Designing a minibinder against a glutaredoxin domain-containing protein

The target was a glutaredoxin domain-containing protein from malvids.

Target sequence: MEKISKLLEDKPVVIFSMTSCCMSHTIKSLISGYGANPTVYELDEMSNGSEIERALVELGCNPTVPAVFIGQQLIGGANQLMSLQVRNQLGSVLRRAGAIWI

Starting binder sequence: SSSAADAVRIILRLIRLMKILLEMNGRDDDDDDDEVSESGLTKREAKRQIRELWEQLSEHDRRQFEDLYREVLS

Backbone model:
């Protein structure tokens, strides 16, 4: 958890991903469409990626990626993020986190 | 690659259709599968397109948001 907390510092939106994960890139595209600037960590390109994956598993992420944090809170993976989108709730979550201002 | 770009496009279309379907389900006149939304789709047609797009995804991609799919289509 401490390693994840440092990666979230000063980042309103964080997506943990793998370079081959099209779902993570879809989520990045959706969030960017609101005018946000998500930070994406490609775990397969990071030397400590396996350690971060284990921490995500401990937080209950299954699959481990995508794992989306907004306002330093775990939103979850594709089910949780896309549920917000289809119910018109994602924009307000992003605004409360300071990821968008309009 | 084109297949990765295709998967992203299919997922985005799925999400848009699911949003339309849920908006239709939230209306007071909710039982007519032939009623046309402002987007020009009936509930029946939206569900049909969602199922067709779902079948175009890999099993890996489907597993990632299968719970949402089941909820929306139930």
């Amino acid at each position: 958890m401490e390693k994840i907390s440092k990666l979230l510092e000063d980042k309103p939106v964080v997506i943990f991903s793998m370079t081959s994960c099209c779902m993570s890139h879809t989520i990045k595209s959706l969030i960017s469409g609101y005018g946000a600037n998500p930070t994406v960590y490609e775990l397969d390109e990071m030397s400590n990626g396996s350690e971060i994956e284990r921490a995500l598993v401990e937080l209950g992420c299954n699959p481990t990626v995508p794992a989306v944090f907004i306002g330093q809170q775990l939103i979850g993976g594709a089910n949780q993020l896309m549920s917000l989108q289809v119910r018109n709730q994602l924009g307000s979550v992003l605004r409360r986190a300071g990821a968008i201002w309009i | 690659s084109s297949s990765a770009a295709d998967a992203v496009r299919i997922i985005l279309r799925l999400i848009r259709l699911m949003k339309i379907l849920l908006e239709m389900n939230g209306r007071d006149d909710d039982d007519d599968d032939d009623e046309v939304s402002e987007s020009g789709l009936t509930k029946r047609e939206a569900k049909r397109q969602i199922r067709e797009l779902w079948e175009q995804l890999s099993e890996h991609d489907r597993r990632q948001f299968e719970d949402l799919y089941r909820e929306v289509l139930s």

All structures and binding effects here were computed rather than measured, so they may be mistaken.

The first candidate changed binder glutamate 71 to lysine, in helix 3, where the glutamate formed a salt bridge with the target's Arg87. Predicted affinity stayed about the same, and the starting design remained the baseline, the design on which further edits were made. Lys71 found no steady partner, which suggested that the salt bridge contributed little.

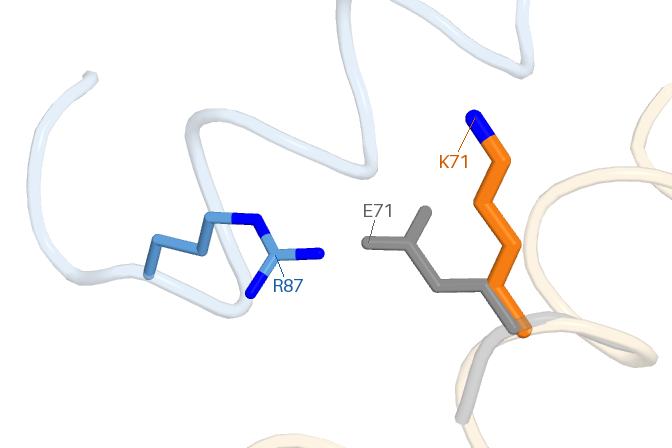
Glutamate 71 to lysine beside target Arg87, with the old side chain gray, the new one orange and the target blue. Dashes in these pictures mark polar contacts in a single prediction; the text follows the consensus of the predictions, so the two can differ.

The second candidate combined lysine 19 to arginine in helix 1 with glutamine 64 to arginine and glutamate 66 to arginine in helix 3. Lys19 had touched target Val86 and hydrogen-bonded to Asn88, Gln64 had rested on target Met23, and Glu66 had grazed target Asn79. The combination was predicted to bind worse and was dropped. Arg19 kept the lysine's contacts, Arg64 added target Ala78 and Arg66 had no lasting partner, while helix 1 lost some packing against target Cys22, Thr26 and Arg87. Those losses may have outweighed the gains.

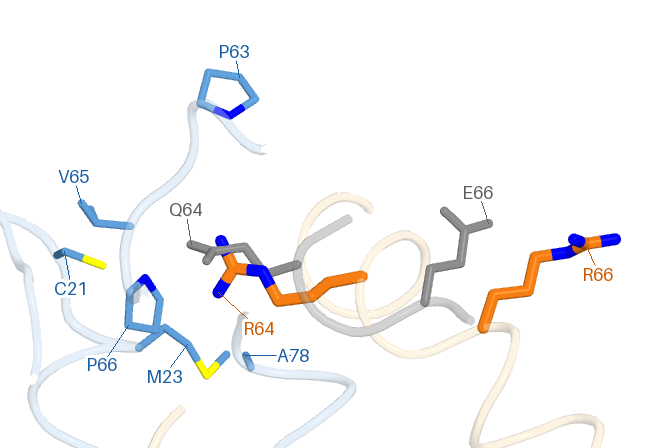
Glutamine 64 to arginine and glutamate 66 to arginine, with target Met23, Pro63 and Ala78.

Next came valine 8 to leucine, at a helix 1 position that lay against the target's Cys22 and Thr26. Predicted affinity decreased, so valine stayed. Leu8 reached only Thr26, and the binder's Leu12 lost its own contact with that threonine. The longer side chain probably fitted less neatly against this target helix.

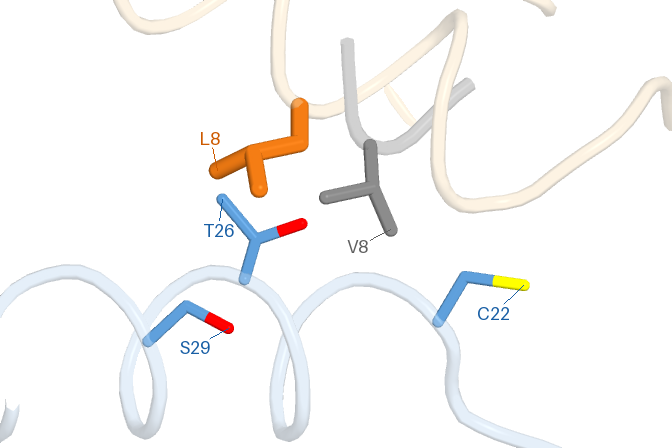
Valine 8 to leucine, with target Cys22, Thr26 and Ser29.

Another candidate changed leucine 22 to asparagine and glutamate 23 to serine in helix 1, plus glutamine 64 to asparagine. On the target, the leucine had touched Val86 and Arg87, the glutamate had hydrogen-bonded to Asn88, and the glutamine had met Met23. This was expected to be a weaker binder and was set aside. Asn22 hydrogen-bonded to the backbone of target Val86, but Ser23 lost the Asn88 bond and Asn64 only brushed target Asn79. The shorter side chains at 23 and 64 may have lacked reach.

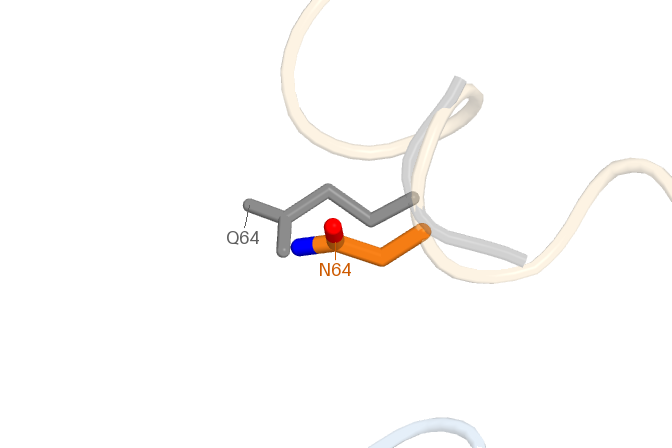
Glutamine 64 to asparagine, with the old binder laid onto the new pose.

Glutamate 71 to tryptophan replaced the salt-bridge partner of target Arg87 with a large ring. Predicted affinity was essentially unchanged, and the baseline stood. Trp71 lay against Arg87, while the binder's Leu22 lost touch with it. As with lysine, the salt bridge appeared dispensable.

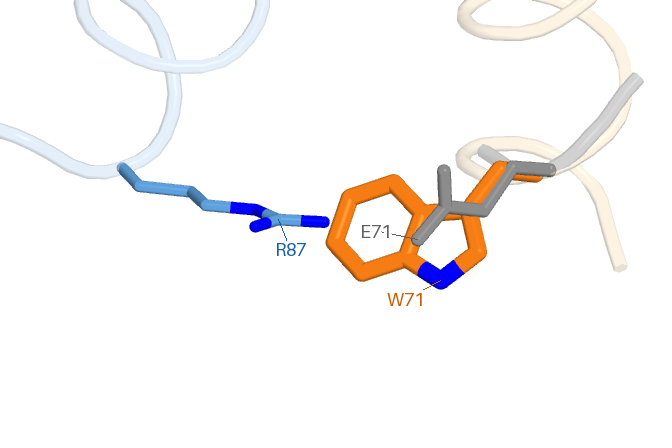
Glutamate 71 to tryptophan, with target Arg87.

Helix 3 then received glutamine 64 to isoleucine, glutamate 66 to phenylalanine and aspartate 67 to lysine. Gln64 had touched target Met23, Glu66 had skimmed target Asn79, and Asp67 had held that asparagine through packing and a backbone hydrogen bond. Predicted affinity decreased sharply, and the edits were discarded. The binder could not be placed reliably on the target, so no contacts were available to explain the loss.

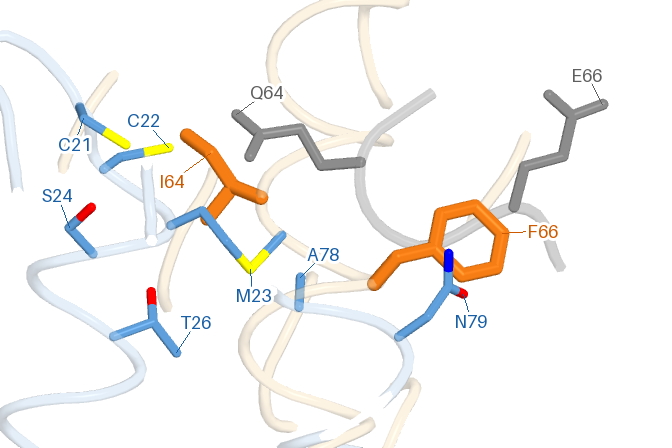
Glutamate 66 to phenylalanine and glutamine 64 to isoleucine, laid onto the baseline pose near target Met23, Ala78 and Asn79.

Phenylalanine 65 to glycine removed a helix 3 ring that sat against the target's Met23, Ala78 and Asn79. The candidate was predicted to bind about as well as the baseline and was not adopted. Gly65 made little contact, but the binder's Gln64 gained hydrogen bonds involving backbone atoms with target Val65 and Asn79, perhaps compensating for the missing ring.

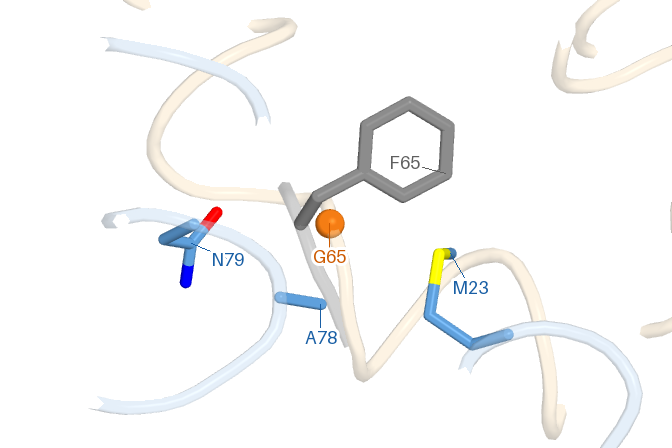
Phenylalanine 65 to glycine, with target Met23, Ala78 and Asn79.

Lysine 19 to phenylalanine was tried with phenylalanine 65 to serine and aspartate 67 to alanine. On the target, the lysine had engaged Val86 and Asn88, the original phenylalanine Met23, Ala78 and Asn79, and the aspartate Asn79. The result was expected to be a much weaker binder and was not kept. No dependable bound arrangement emerged. Disturbing both contact helices at once may have been too much, but no single edit could be blamed.

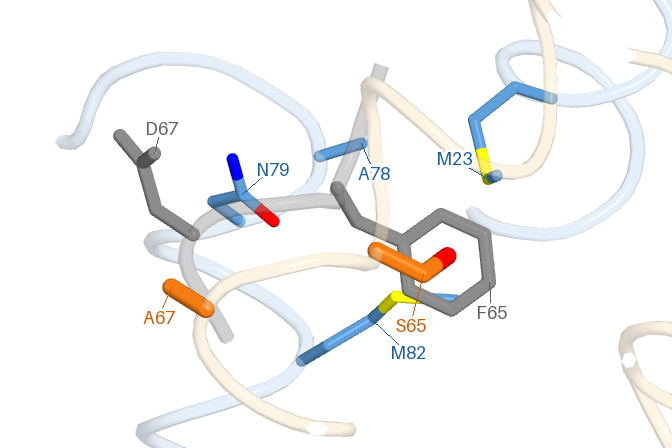
Phenylalanine 65 to serine and aspartate 67 to alanine, with target Met23, Ala78, Asn79 and Met82.

The following candidate carried leucine 22 to valine, aspartate 61 to phenylalanine and aspartate 67 to glutamate. Leu22 had touched target Val86 and Arg87, Asp61 in helix 3 had grazed target Cys22 and Met23, and Asp67 had bonded to target Asn79. Predicted affinity held level, leaving the baseline in place. Phe61 settled against Met23, but Val22 kept only Val86 and Glu67 scarcely reached Asn79. Gains and losses may have cancelled.

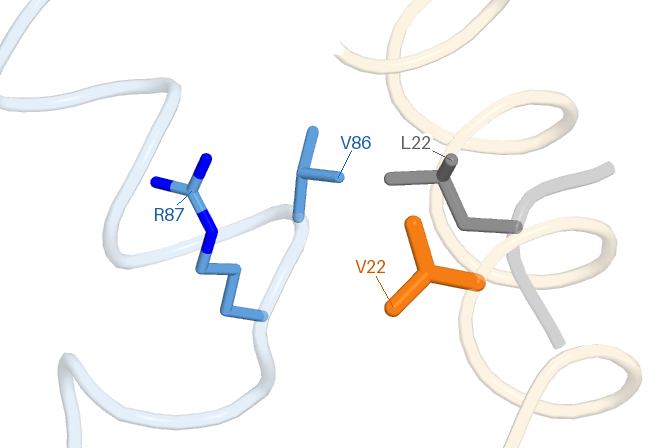
Leucine 22 to valine, with target Val86 and Arg87.

Lysine 19 to phenylalanine and aspartate 67 to glutamate were then joined by leucine 68 to asparagine. Lys19 had contacted target Val86 and Asn88. Asp67 and Leu68 had made backbone hydrogen bonds to target Asn79, and the leucine had also nestled against target Met82, Ser83 and Val86. This candidate was predicted to bind far worse and was dropped. Its position on the target was too uncertain to interpret. A polar amide plausibly suited the leucine's largely nonpolar site poorly, though that edit was not isolated.

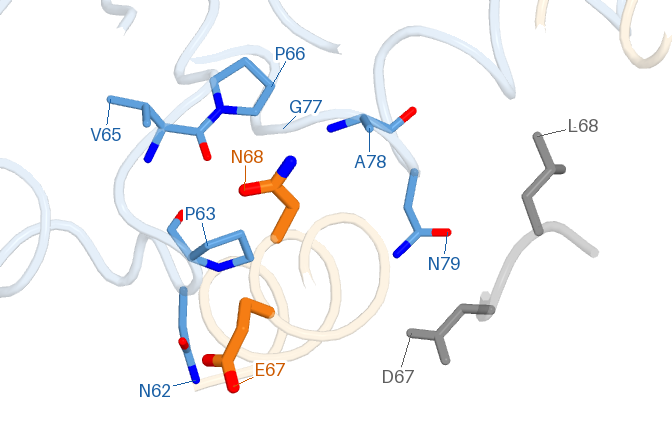
Leucine 68 to asparagine and aspartate 67 to glutamate, laid onto the baseline pose near target Pro63, Pro66, Ala78 and Asn79.

Aspartate 67 to glycine, made alone, stripped the side chain from a residue that packed and bonded with target Asn79. There was no appreciable change in predicted affinity, and aspartate was retained. Gly67 hardly met Asn79, while the binder's Lys19 gained packing against target Asn88. The aspartate's contacts seemed inessential.

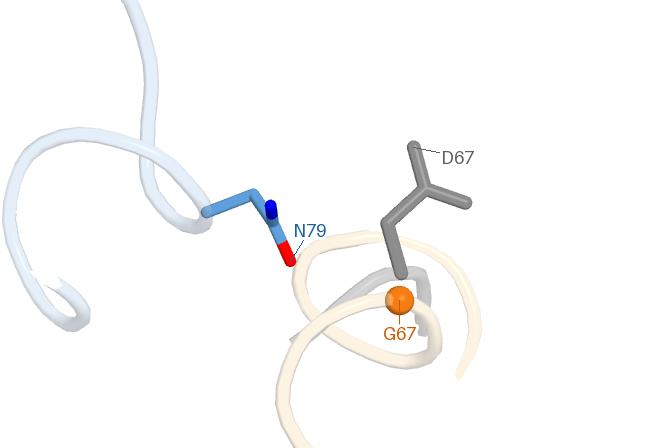
Aspartate 67 to glycine, with target Asn79.

Glutamine 64 to methionine altered a residue whose only target partner had been Met23. Predicted affinity increased, and this candidate became the baseline. Met64 kept that contact and also reached the target's Cys21, Pro63 and Pro66. A flexible, nonpolar side chain probably matched this patch of sulfur-containing residues and proline rings better than an amide did.

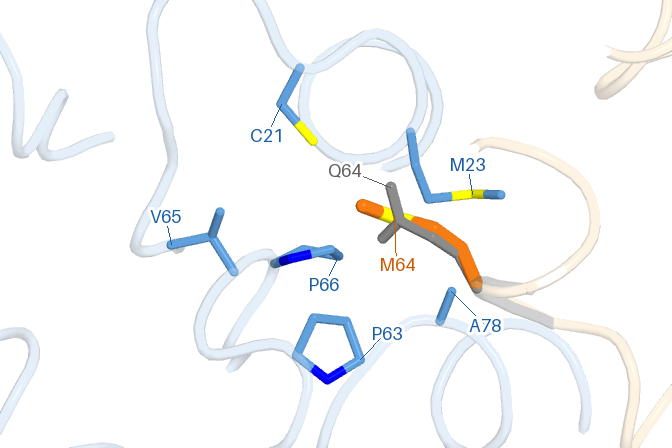
Glutamine 64 to methionine, with target Cys21, Met23, Pro63 and Pro66.

On that baseline, leucine 68 to alanine shortened the helix 3 side chain lying against target Met82, Ser83 and Val86. A large decrease in predicted affinity followed, so leucine stayed. Ala68 only brushed Ser83 and Val86, and helix 1 lost contacts with target Cys22 and Thr26. The leucine's nonpolar bulk likely both filled its own site and helped seat the rest of the binder.

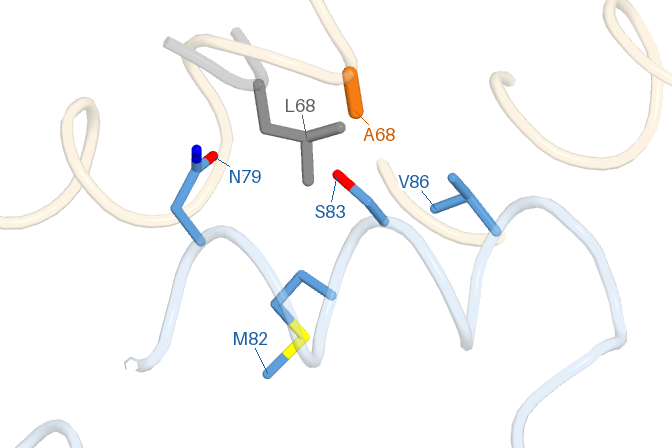
Leucine 68 to alanine, with target Asn79, Met82, Ser83 and Val86.

Helix 1 next received alanine 7 to tryptophan, methionine 18 to tryptophan and lysine 19 to tyrosine. Ala7 had touched target Cys22, Met18 target Val86, and Lys19 both Val86 and Asn88. The candidate was predicted to bind much worse and was abandoned. It had no trustworthy placement on the target, so crowding by the large rings remained only a guess.

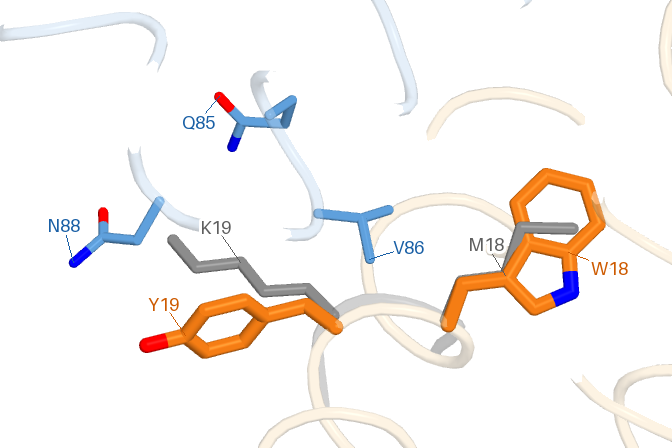
Lysine 19 to tyrosine and methionine 18 to tryptophan, with target Gln85, Val86 and Asn88.

Lysine 19 to tyrosine also appeared with methionine 64 to tyrosine and phenylalanine 65 to serine. On the target, the lysine had met Val86 and Asn88, the methionine Cys21, Met23, Pro63 and Pro66, and the phenylalanine Met23, Ala78 and Asn79. Predicted affinity decreased steeply, and the baseline was kept. Both tyrosines still made contact, but the lysine's hydrogen bond was gone, Ser65 touched only target Met82, and the binder's Asp67 let go of Asn79. These changes may have added up, although the contacts did not clearly explain so large a drop.

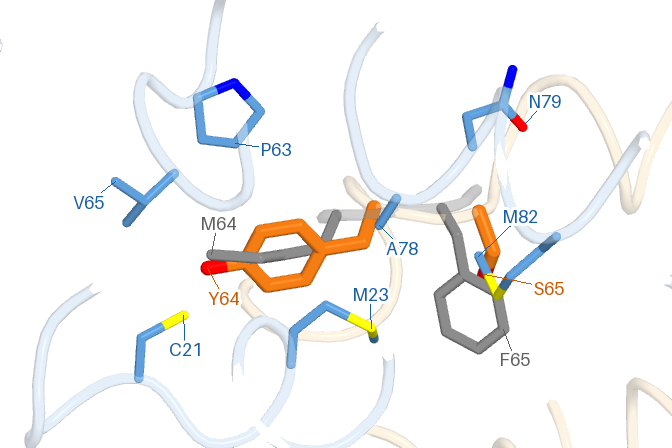
Methionine 64 to tyrosine and phenylalanine 65 to serine, with target Met23, Pro63, Ala78, Asn79 and Met82.

Alanine 4 to methionine, isoleucine 15 to valine and leucine 22 to valine came together in helix 1. Ala4 had only just reached target Cys22, Ile15 had lain against target Met82, Gln85 and Val86, and Leu22 against target Val86 and Arg87. This was expected to be a stronger binder, and all three edits entered the baseline. Met4 spread over the target's Ser20, Cys22 and His25, Val15 gave up Val86, Val22 gave up Arg87, and the binder's Lys19 gained packing with target Asn88. The added surface at position 4 was a plausible contributor, but its effect could not be separated from that of the valines.

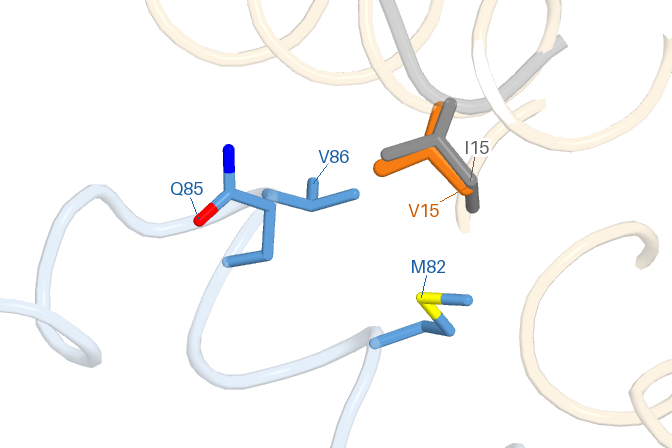
Isoleucine 15 to valine, with target Met82, Gln85 and Val86.

The next candidate changed isoleucine 11 to alanine, aspartate 29 to proline and lysine 43 to arginine. Ile11 in helix 1 had touched target Met23 and Thr26, whereas the binder's Asp29, in a loop, and Lys43, in helix 2, had no steady target partners. It was predicted to bind about equally well and was not carried forward. Ala11 kept the same partners and the other new residues stayed out of contact. Fresh packing elsewhere, against target Cys22 and Ser29, may have offset the lost bulk.

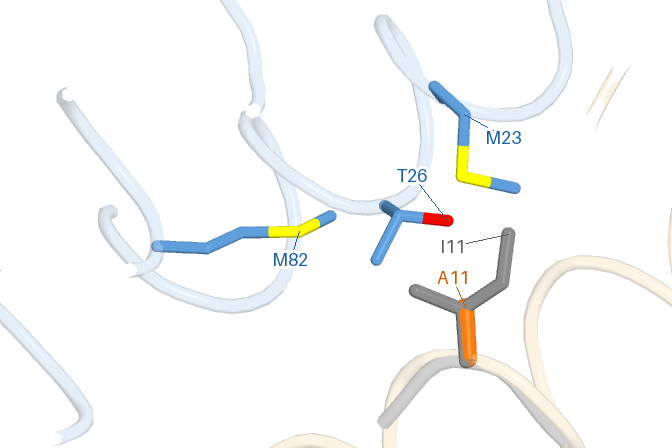
Isoleucine 11 to alanine, with target Met23, Thr26 and Met82.

Isoleucine 11 to methionine, methionine 64 to leucine and phenylalanine 65 to tyrosine all altered residues touching target Met23. Ile11 had also met target Thr26, Met64 target Pro63 and Pro66, and Phe65 target Ala78 and Asn79. Predicted affinity decreased, and the baseline stood. Met11 added target Cys22, but Leu64 lost Pro66 while gaining a backbone hydrogen bond to Asn79, and Tyr65 kept only Met23. Thinner packing by helix 3 was a possible cause.

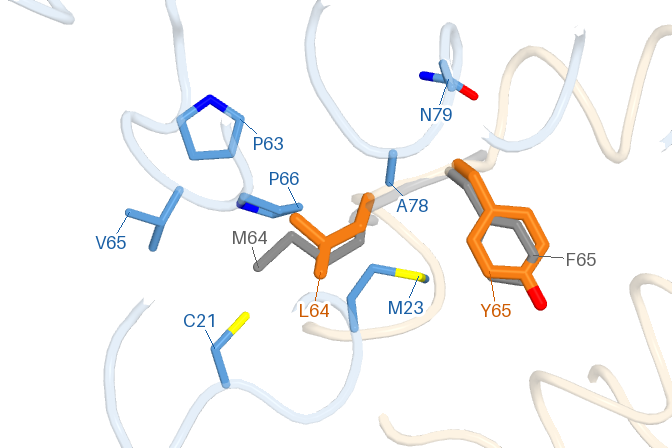
Methionine 64 to leucine and phenylalanine 65 to tyrosine, with target Met23, Pro63, Pro66, Ala78 and Asn79.

Methionine 4 to arginine was combined with leucine 68 to tryptophan and glutamate 71 to alanine. On the target, the methionine had covered Ser20, Cys22 and His25, the leucine had touched Met82 and Ser83 and bonded to Asn79, and the glutamate had paired with Arg87. The candidate was predicted to bind far worse and was rejected. Arg4 hydrogen-bonded to target His25 and the Thr19 backbone, but Trp68 lost the Asn79 bond, Ala71 had no partner, and the binder's Met18, Lys19 and Met64 each lost packing. The bulky tryptophan may have shifted the binder, though the other edits could have contributed.

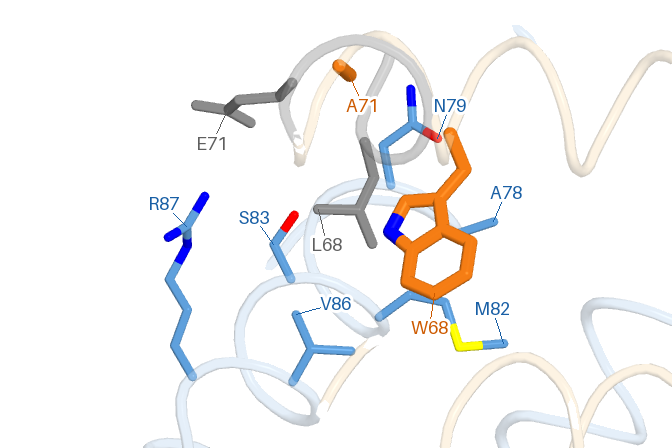
Leucine 68 to tryptophan and glutamate 71 to alanine, with target Asn79, Met82, Ser83, Val86 and Arg87.

The best design overall carried alanine 4 to methionine, isoleucine 15 to valine, leucine 22 to valine and glutamine 64 to methionine. It was predicted to bind better than the starting design, and its interface was modelled with confidence.

Final binder sequence: SSSMADAVRIILRLVRLMKILVEMNGRDDDDDDDEVSESGLTKREAKRQIRELWEQLSEHDRRMFEDLYREVLS

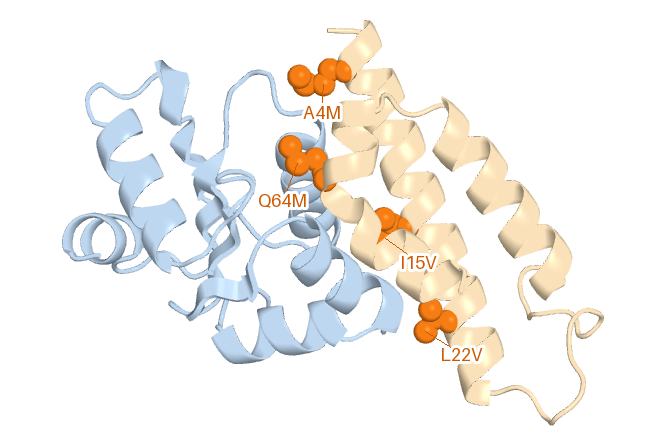
The whole final complex, with the target pale blue, the binder pale orange and side chains that differ from the start as orange spheres.

For this target, the predictions favored a largely nonpolar face built from binder helices 1 and 3. The clearest preferences were leucine at 68, against target Met82 and Ser83, and flexible methionine at 64, spanning target Met23, Pro63 and Pro66. In helix 1 they favored valine over leucine at 8, beside target Thr26. They also favored, as a set, methionine at 4 over target Ser20, Cys22 and His25, and valines at 15 and 22 along target Met82, Gln85 and Val86.

Predicted affinity was tolerant of losing the binder's Phe65 ring, Asp67 side chain or Glu71 salt bridge one at a time. The predictions argued most directly against shrinking position 68 to alanine. They also disfavored every combination that put a polar or very bulky residue there, an aromatic ring in place of binder Lys19, or a replacement other than methionine at 64, although none of those edits was tested alone.